Researcher: The target is a Zn-binding protein involved in type VI secretion, from Aquitalea.

Target sequence: MRFVIRQGCRITGRGEVVEGMVDGPTLLGIPVSFIGAKVRCDVCNRIGVIAMAGPRGTLGQNNIKGKTLALSGDLVLCRCPVHPRLIHDCQEWQVAT

Starting nanobody, numbered sequentially: QVQLQESGGGLVQAGGSLRLSCAASGNIDRSNAMGWYRQAPGKEREFVASISYGGVFYYADSVKGRFTISRDNAKNTVYLQMNSLKPEDTAVYYCAVSRDWNPTPGDPRIYWGQGTQVTVSS

A model of the two together, with the target as the first chain:
Amino acid sequence: MRFVIRQGCRITGRGEVVEGMVDGPTLLGIPVSFIGAKVRCDVCNRIGVIAMAGPRGTLGQNNIKGKTLALSGDLVLCRCPVHPRLIHDCQEWQVAT
Amino acid sequence: QVQLQESGGGLVQAGGSLRLSCAASGNIDRSNAMGWYRQAPGKEREFVASISYGGVFYYADSVKGRFTISRDNAKNTVYLQMNSLKPEDTAVYYCAVSRDWNPTPGDPRIYWGQGTQVTVSS
């Protein structure tokens, strides 16, 4: 199961997704995040970016405001030798894979 | 500028099934989800299920496994297949469109339908 990521979601290790879609979807008022969005990694003290990992589902989710939705388990490309992964934070909005 | 029309409600015995439909007029931005809420007499309107343009979905725990949400993007129509209906499912069911995929019912940005009555007799 893959779940939607929003701004403020945590990552494995320590850190936080700091960027969400401008004028895009929200979950309880908080923007959903996207591939290429900025993530603060508190282990290596760098701003990383979200990169795709694993299956992404289908129809329409890959083109919202020109962005692709970030999903639980996507990678954070920071300076850590083992890249952190995204953790969803609220209700389990899921993508069929 | 979005108008919603629900249909498919009615009276059904416990254990029965109904399929609700909601057609939207106008264009719905891909950022919006379409979903269903319900309100029983004397209770607050509560979330039932929602689905995004891209098929990302969520169900309330009380309906999970019994209800199935789907949408036809070409027709701007969302469906709720309700199986194994129980008397506690009795409510007015409202179609909703919102950029927040799980808003509180008081959020003024939600577009609401007029509602369709579902009554489940024992």

Modeller: Every structure and binding effect here is computed, not measured.

Researcher: True or false: alanine in place of Gly54 and arginine in place of Tyr58, in the binder's CDR2, would favor binding.

Modeller: True, as predicted. Gly54 only brushes the target, whereas Ala54 rests against target Ile64 and Leu69. Arg58 keeps the tyrosine's contacts with target Glu92 and Trp93 and adds a salt bridge to that glutamate. Either nonpolar packing or charge pairing could explain the gain. This candidate becomes the parent, the design that further substitutions build on.

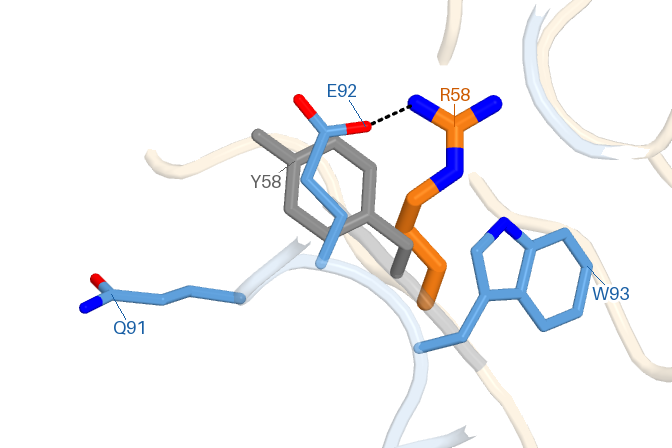
Arginine in place of Tyr58 near target Glu92 and Trp93, with the old side chain gray, the new orange and the target's residues blue. Dashes in these pictures mark polar contacts in a single prediction; the description keeps to bonds found in a majority of the models.

Researcher: Do glutamate in place of Ser50 and serine in place of Val56 tighten or loosen the modelled complex?

Modeller: They loosen it greatly, leaving no reliable pose. In the parent, both CDR2 residues touch target Trp93, and Val56 also meets target Val4, Leu59, Leu69, Gln94 and Val95. This largely nonpolar patch probably cannot compensate charged or polar groups for the water they would shed.

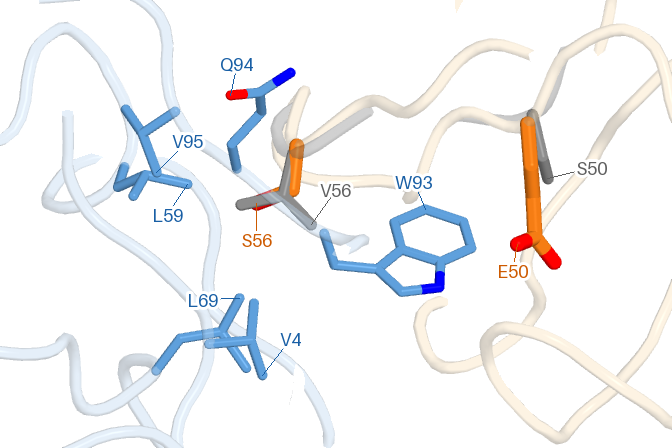
Glutamate in place of Ser50 and serine in place of Val56, overlaid on the parent's pose near target Val4, Trp93 and Val95.

Researcher: Should lysine in place of Val56 be considered a downgrade from the parent?

Modeller: Yes, a severe predicted downgrade. Valine's packing gives way to a complex that cannot be placed with confidence. A long, charged side chain seems ill-suited to the hydrophobic patch around target Leu69 and Trp93.

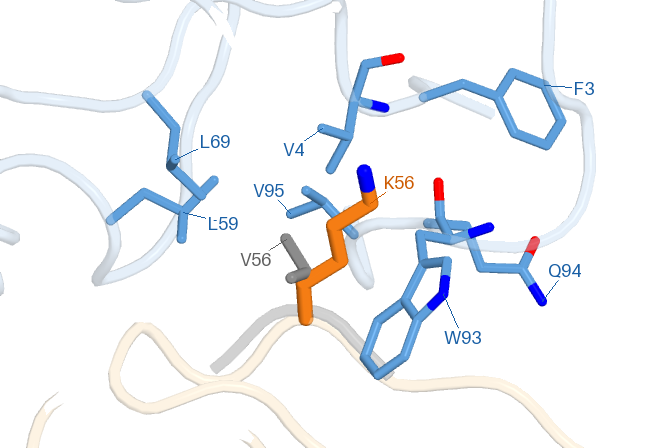
Lysine in place of Val56, overlaid on the parent's pose near target Val4, Leu69 and Trp93.

Researcher: Do glutamate in place of Arg30, in CDR1, and phenylalanine in place of Arg99, in CDR3, reduce the binder's hold?

Modeller: Yes, the predicted hold is reduced. Position 30 trades hydrogen bonds with target Asn63 for one to the backbone of target Lys65. Phe99 lies along target Asp23 to Pro25 but loses arginine's hydrogen bonds to the target backbone at Asp23 and Thr26. Ring packing may be a poor replacement, though either substitution could be responsible.

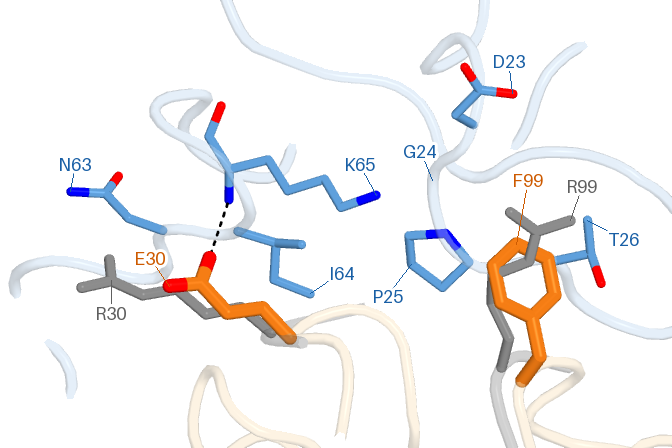
Glutamate in place of Arg30 and phenylalanine in place of Arg99, with target Asp23 to Thr26 and Asn63 to Lys65.

Researcher: Would glutamate in place of Asp29 and alanine in place of Arg99 make binding worse or better?

Modeller: Worse, in the model. In CDR1, Asp29 has no steady partner, and Glu29 only grazes target Lys65. Ala99 keeps the backbone bond with target Thr26 but loses the contacts with target Asp23 and Gly24, suggesting that arginine's side chain contributes.

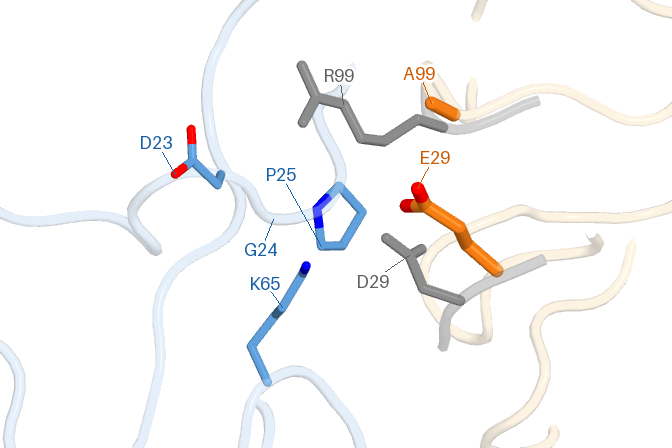
Glutamate in place of Asp29 and alanine in place of Arg99, with target Asp23, Gly24 and Lys65.

Researcher: Is binding lower or higher with glycine in place of both Ser50 and Asp100?

Modeller: Predicted binding is far lower, with no dependable pose. The parent's Asp100, in CDR3, lies along a target loop, hydrogen-bonding to Thr26 and the backbone of Leu28 and Gly29. A carboxylate suits such hydroxyl and amide donors. Glycine removes it, while the other substitution removes a side chain touching target Trp93.

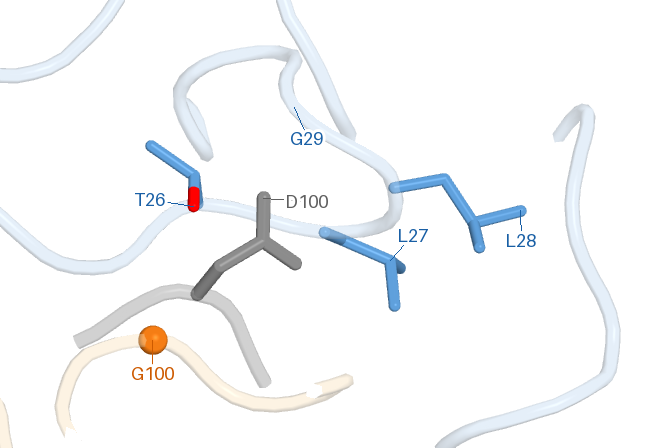
Glycine in place of Asp100, beside target Thr26 to Gly29.

Researcher: True or false: glutamine in place of Tyr53 and tryptophan in place of Asn102 would favor binding.

Modeller: False; they are predicted to disfavor it strongly. In CDR2, Gln53 loses tyrosine's contact with target Asn62. In CDR3, Trp102 gains packing and a backbone bond with target Leu28 but gives up asparagine's hydrogen bonds to target Glu92 and Trp93. Binder Asp61 also ends up near the like-charged target Glu92, so the bulky ring may be shifting the interface.

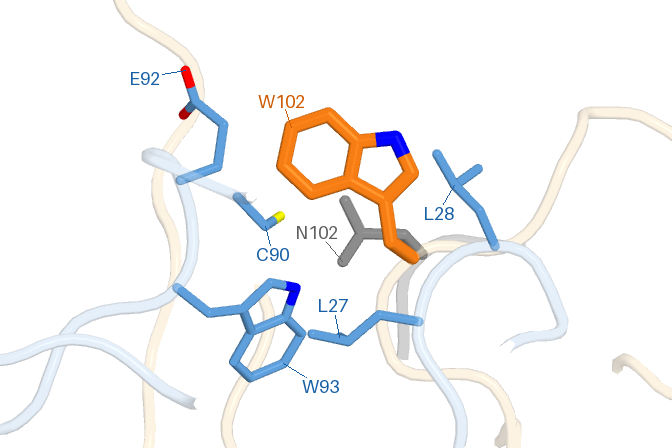
Tryptophan in place of Asn102, among target Leu27, Leu28, Glu92 and Trp93.

Researcher: Do glycine in place of Ser50 and glutamate in place of Phe57 tighten or loosen the complex?

Modeller: They loosen the modelled complex sharply, and no trustworthy pose emerges. The parent's Phe57, in CDR2, pairs its backbone with target Gln94 and covers target Gln94 to Ala96. Replacing that ring with a charge plausibly hurts, as might losing serine's contact with target Trp93.

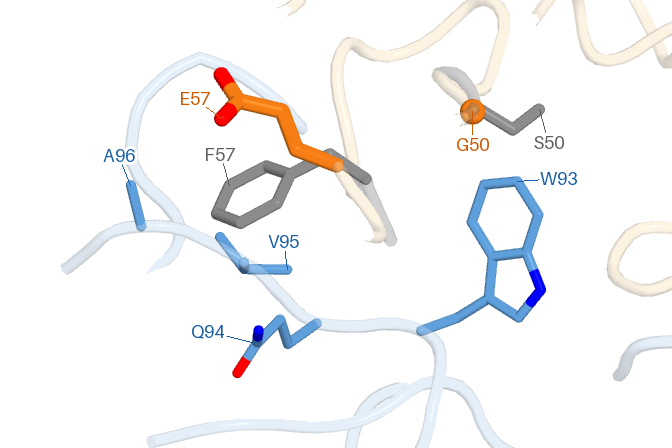
Glycine in place of Ser50 and glutamate in place of Phe57, overlaid on the parent's pose near target Trp93 to Ala96.

Researcher: Is the candidate with tyrosine in place of Asn32 and threonine in place of Tyr53 a downgrade?

Modeller: No, a predicted upgrade, and it becomes the parent. Position 32, in CDR1, has no steady target contact before or after. Thr53 exchanges packing against target Asn62 for a faint touch on target Ile64, and binder Ser31 loses contact with target Pro25. These contacts don't explain the gain.

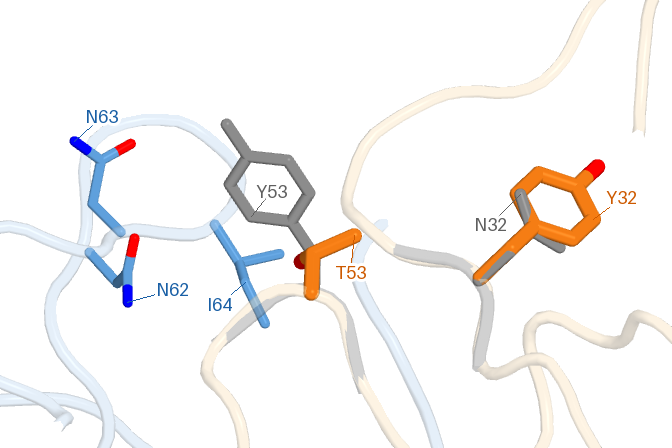
Tyrosine in place of Asn32 and threonine in place of Tyr53, with target Asn62 to Ile64.

Researcher: Do isoleucine in place of Arg30 and tyrosine in place of Arg58 weaken the hold?

Modeller: Yes, the computed hold is much weaker. Ile30 leans on target Ile64 but loses the hydrogen bond to target Asn63. Tyr58 still meets target Trp93 but cannot form the salt bridge to target Glu92, which also loses its bond with binder Asn102. The lost polar pairings probably outweigh the added packing.

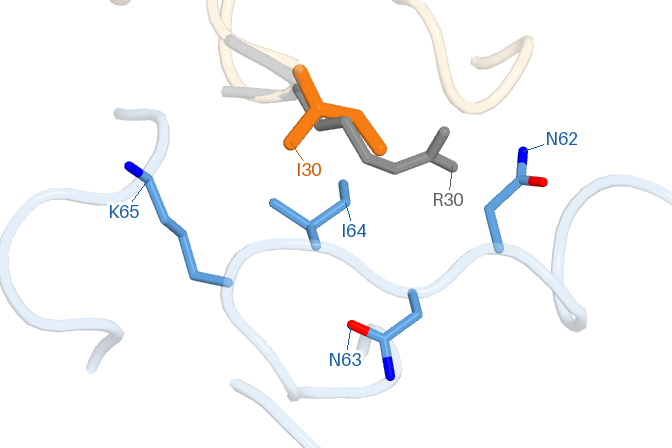
Isoleucine in place of Arg30, beside target Asn62 to Lys65.

Researcher: Would proline in place of Arg99 and leucine in place of Asn102 make binding worse or better?

Modeller: Far worse, by prediction. Proline has neither a backbone amide hydrogen nor a side-chain donor, and the bonds to target Asp23 and Thr26 disappear. Leu102 touches target Glu92 and Trp93 without asparagine's hydrogen bonds to them. Both losses suggest that CDR3 needs more than nonpolar contact.

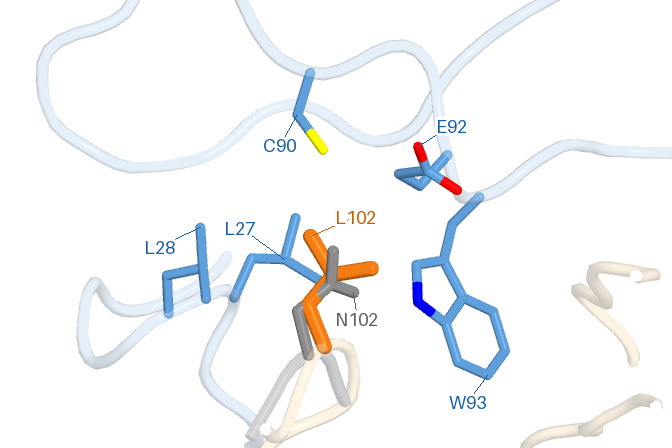
Leucine in place of Asn102, among target Leu27, Leu28, Glu92 and Trp93.

Researcher: Is binding lower or higher with leucine in place of Asp100?

Modeller: Much lower in the model, which finds no convincing pose. Leucine is branched like aspartate, but its side chain cannot hydrogen-bond to target Thr26, Leu28 or Gly29. As a lone substitution, it points to the carboxylate as an anchor.

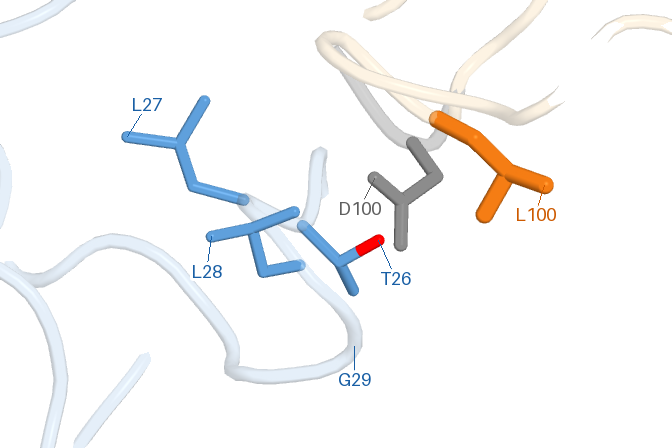
Leucine in place of Asp100, beside target Thr26 to Gly29.

Researcher: True or false: alanine in place of Val56 would favor binding.

Modeller: True, according to the prediction, and this candidate becomes the parent. Alanine only skims target Val4, Leu69 and Trp93 to Val95, where valine packs. However, binder Ala54 gains packing against target Ile64 and Leu69, and binder Ser31 regains target Pro25. A smaller residue that stays nonpolar may let its neighbors settle closer.

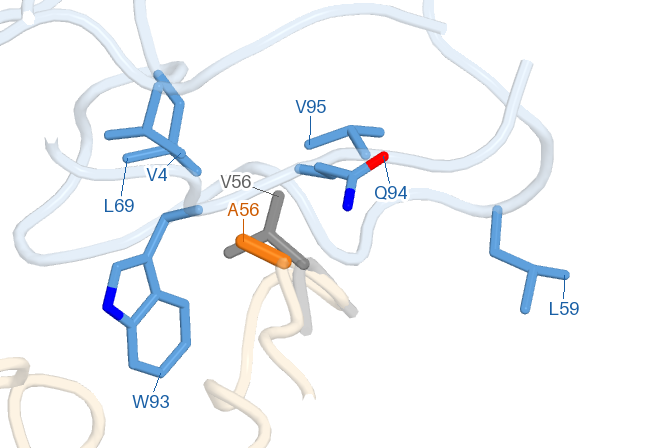
Alanine in place of Val56, facing target Val4, Leu69 and Trp93 to Val95.

Researcher: Does leucine in place of both Ile51 and Phe57 tighten or loosen the complex?

Modeller: It loosens the modelled complex greatly. Position 51, in CDR2, hardly reaches target Trp93 either way. Leu57 keeps the backbone bond with target Gln94 but loses the packing along target Gln94 to Ala96. The flat ring probably matters, although an effect from position 51 cannot be excluded.

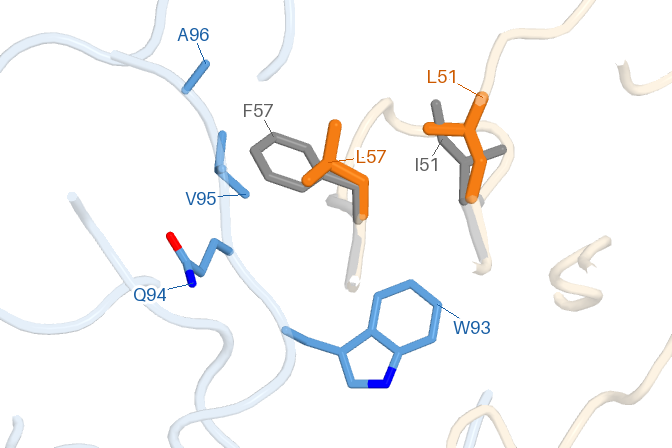
Leucine in place of both Ile51 and Phe57, with target Trp93 to Ala96.

Researcher: Do serine in place of Arg30 and serine in place of Gly106 amount to a downgrade?

Modeller: No, essentially a lateral move in predicted binding, so the parent stays. Position 30 moves its hydrogen bond along the target backbone from Asn63 to Lys65, apparently an even trade. Position 106, in CDR3, has no lasting target contact with either residue.

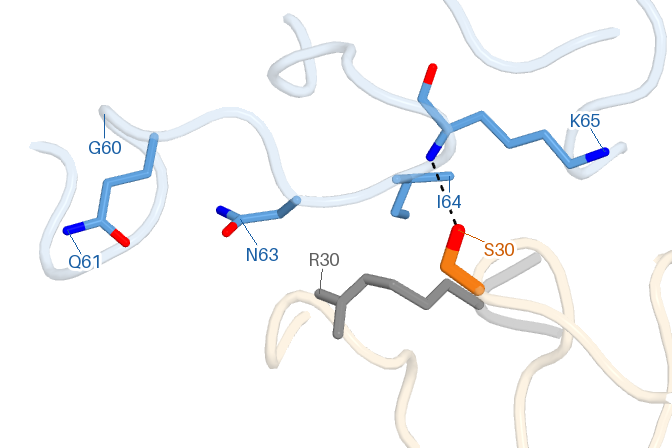
Serine in place of Arg30, near target Asn63 to Lys65.

Researcher: Does serine in place of Arg30, by itself, reduce the hold?

Modeller: No, the predicted hold is about the same, and the parent is kept. Ser30 again bonds to target Lys65 instead of Asn63, and here also contacts target Ile64. Arginine's length and charge appear dispensable at this position.

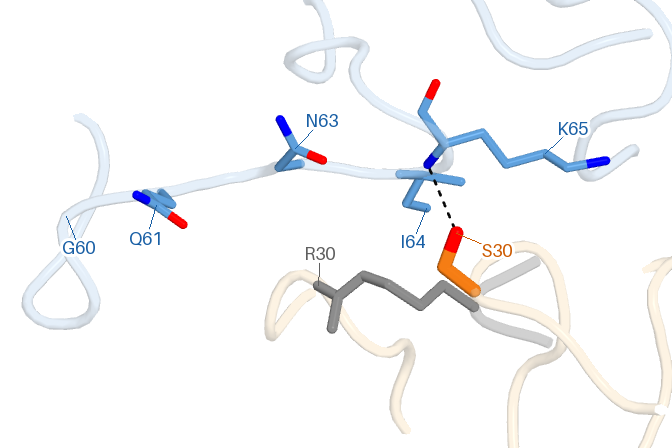
Serine in place of Arg30, with target Gly60, Gln61 and Asn63 to Lys65.

Researcher: Would glutamate in place of Ala54 and alanine in place of Phe57 make binding worse or better?

Modeller: Far worse, as modelled. Glu54 loses alanine's close fit against target Asn62, Ile64 and Leu69, perhaps because charge suits that partly hydrophobic surface poorly. Ala57 loses all steady contact, including the backbone bond with target Gln94. Either loss could account for the drop.

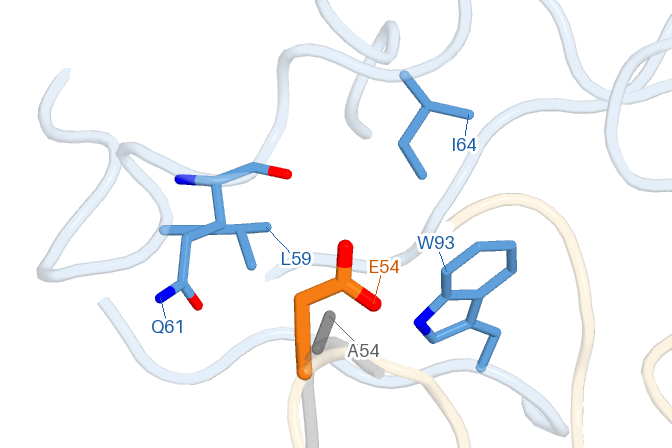
Glutamate in place of Ala54 near target Leu59, Ile64 and Trp93, with the parent overlaid on the candidate's pose.

Researcher: Is binding lower or higher with phenylalanine in place of Ser50 and valine in place of Asp100?

Modeller: It is expected to be far lower. Phe50 meets target Trp93, as serine already does. Val100 just grazes target Thr26, without aspartate's hydrogen bonds, and binder Ser31 loses target Gly24 and Pro25. This fits a need for Asp100 and leaves the effect of Phe50 unresolved.

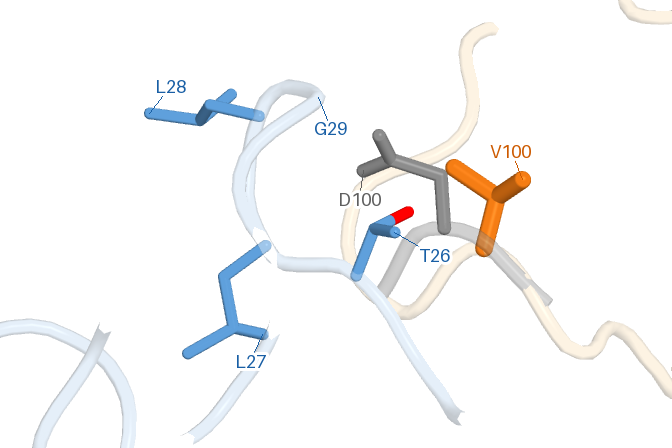
Valine in place of Asp100, beside target Thr26 to Gly29.

Researcher: True or false: arginine in place of Ser31 and leucine in place of Gly55 would favor binding.

Modeller: False; predicted binding is essentially unaffected, and the parent stays. In CDR1, Arg31 keeps serine's contacts with target Gly24 and Pro25, and both it and binder Arg99 form salt bridges with target Asp23. In CDR2, Leu55 touches the target only lightly, like glycine. The new charge pairs may barely repay the cost of displacing water.

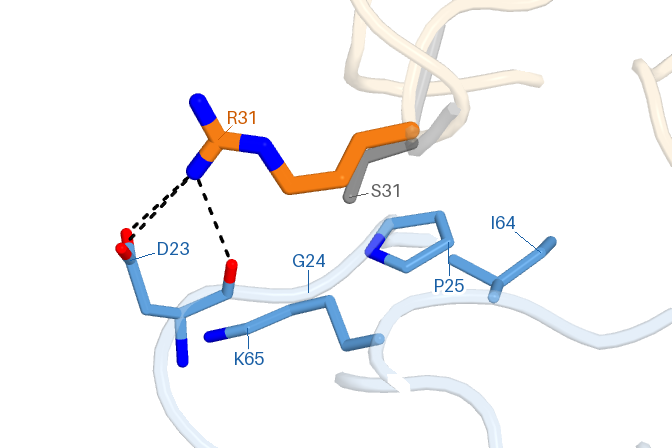
Arginine in place of Ser31, near target Asp23 to Pro25 and Lys65.

Researcher: Which design is best overall?

Modeller: The current parent, carrying Tyr32, Thr53, Ala54, Ala56 and Arg58. It is predicted to bind far better than the starting nanobody, with a confidently modelled interface.

Its sequence: QVQLQESGGGLVQAGGSLRLSCAASGNIDRSYAMGWYRQAPGKEREFVASISTAGAFRYADSVKGRFTISRDNAKNTVYLQMNSLKPEDTAVYYCAVSRDWNPTPGDPRIYWGQGTQVTVSS

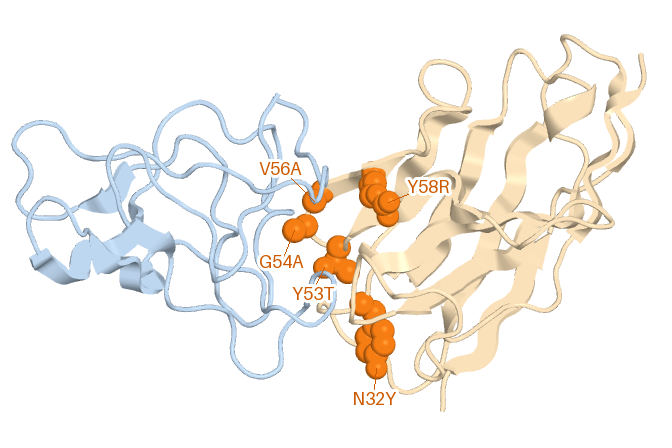
The whole final complex, with the target pale blue, the binder pale orange and side chains that differ from the start as orange spheres.

Researcher: What does this target want from a binder?

Modeller: The predictions favor a CDR3 that hydrogen-bonds along the target loop from Asp23 to Gly29. Binder Asp100 has the clearest support. Keeping binder Arg99 and Asn102 also looks favorable, although their replacements all come paired with other substitutions. Binder Trp101, never varied, pairs its backbone with target Thr26 and nestles among nonpolar target residues including Leu27, Leu69 and Trp93.

In CDR2, they favor small nonpolar residues at 54 and 56, facing the patch around target Leu69, and an aromatic ring at 57 over target Gln94 to Ala96. Binder Ser50 and Arg58 both rest against target Trp93. Arginine looks preferable to tyrosine at 58, though its salt bridge with target Glu92 is not evident in the final model. CDR1 seems more tolerant: binder Asp29 pairs with target Lys65 in that model, and position 30 accepts arginine or serine as a hydrogen-bond donor.

The predictions argue against lysine at 56, nonpolar replacements for CDR3's hydrogen-bonding residues, and loss of the ring at 57. More tentatively, they disfavor acidic side chains at 50 and 54.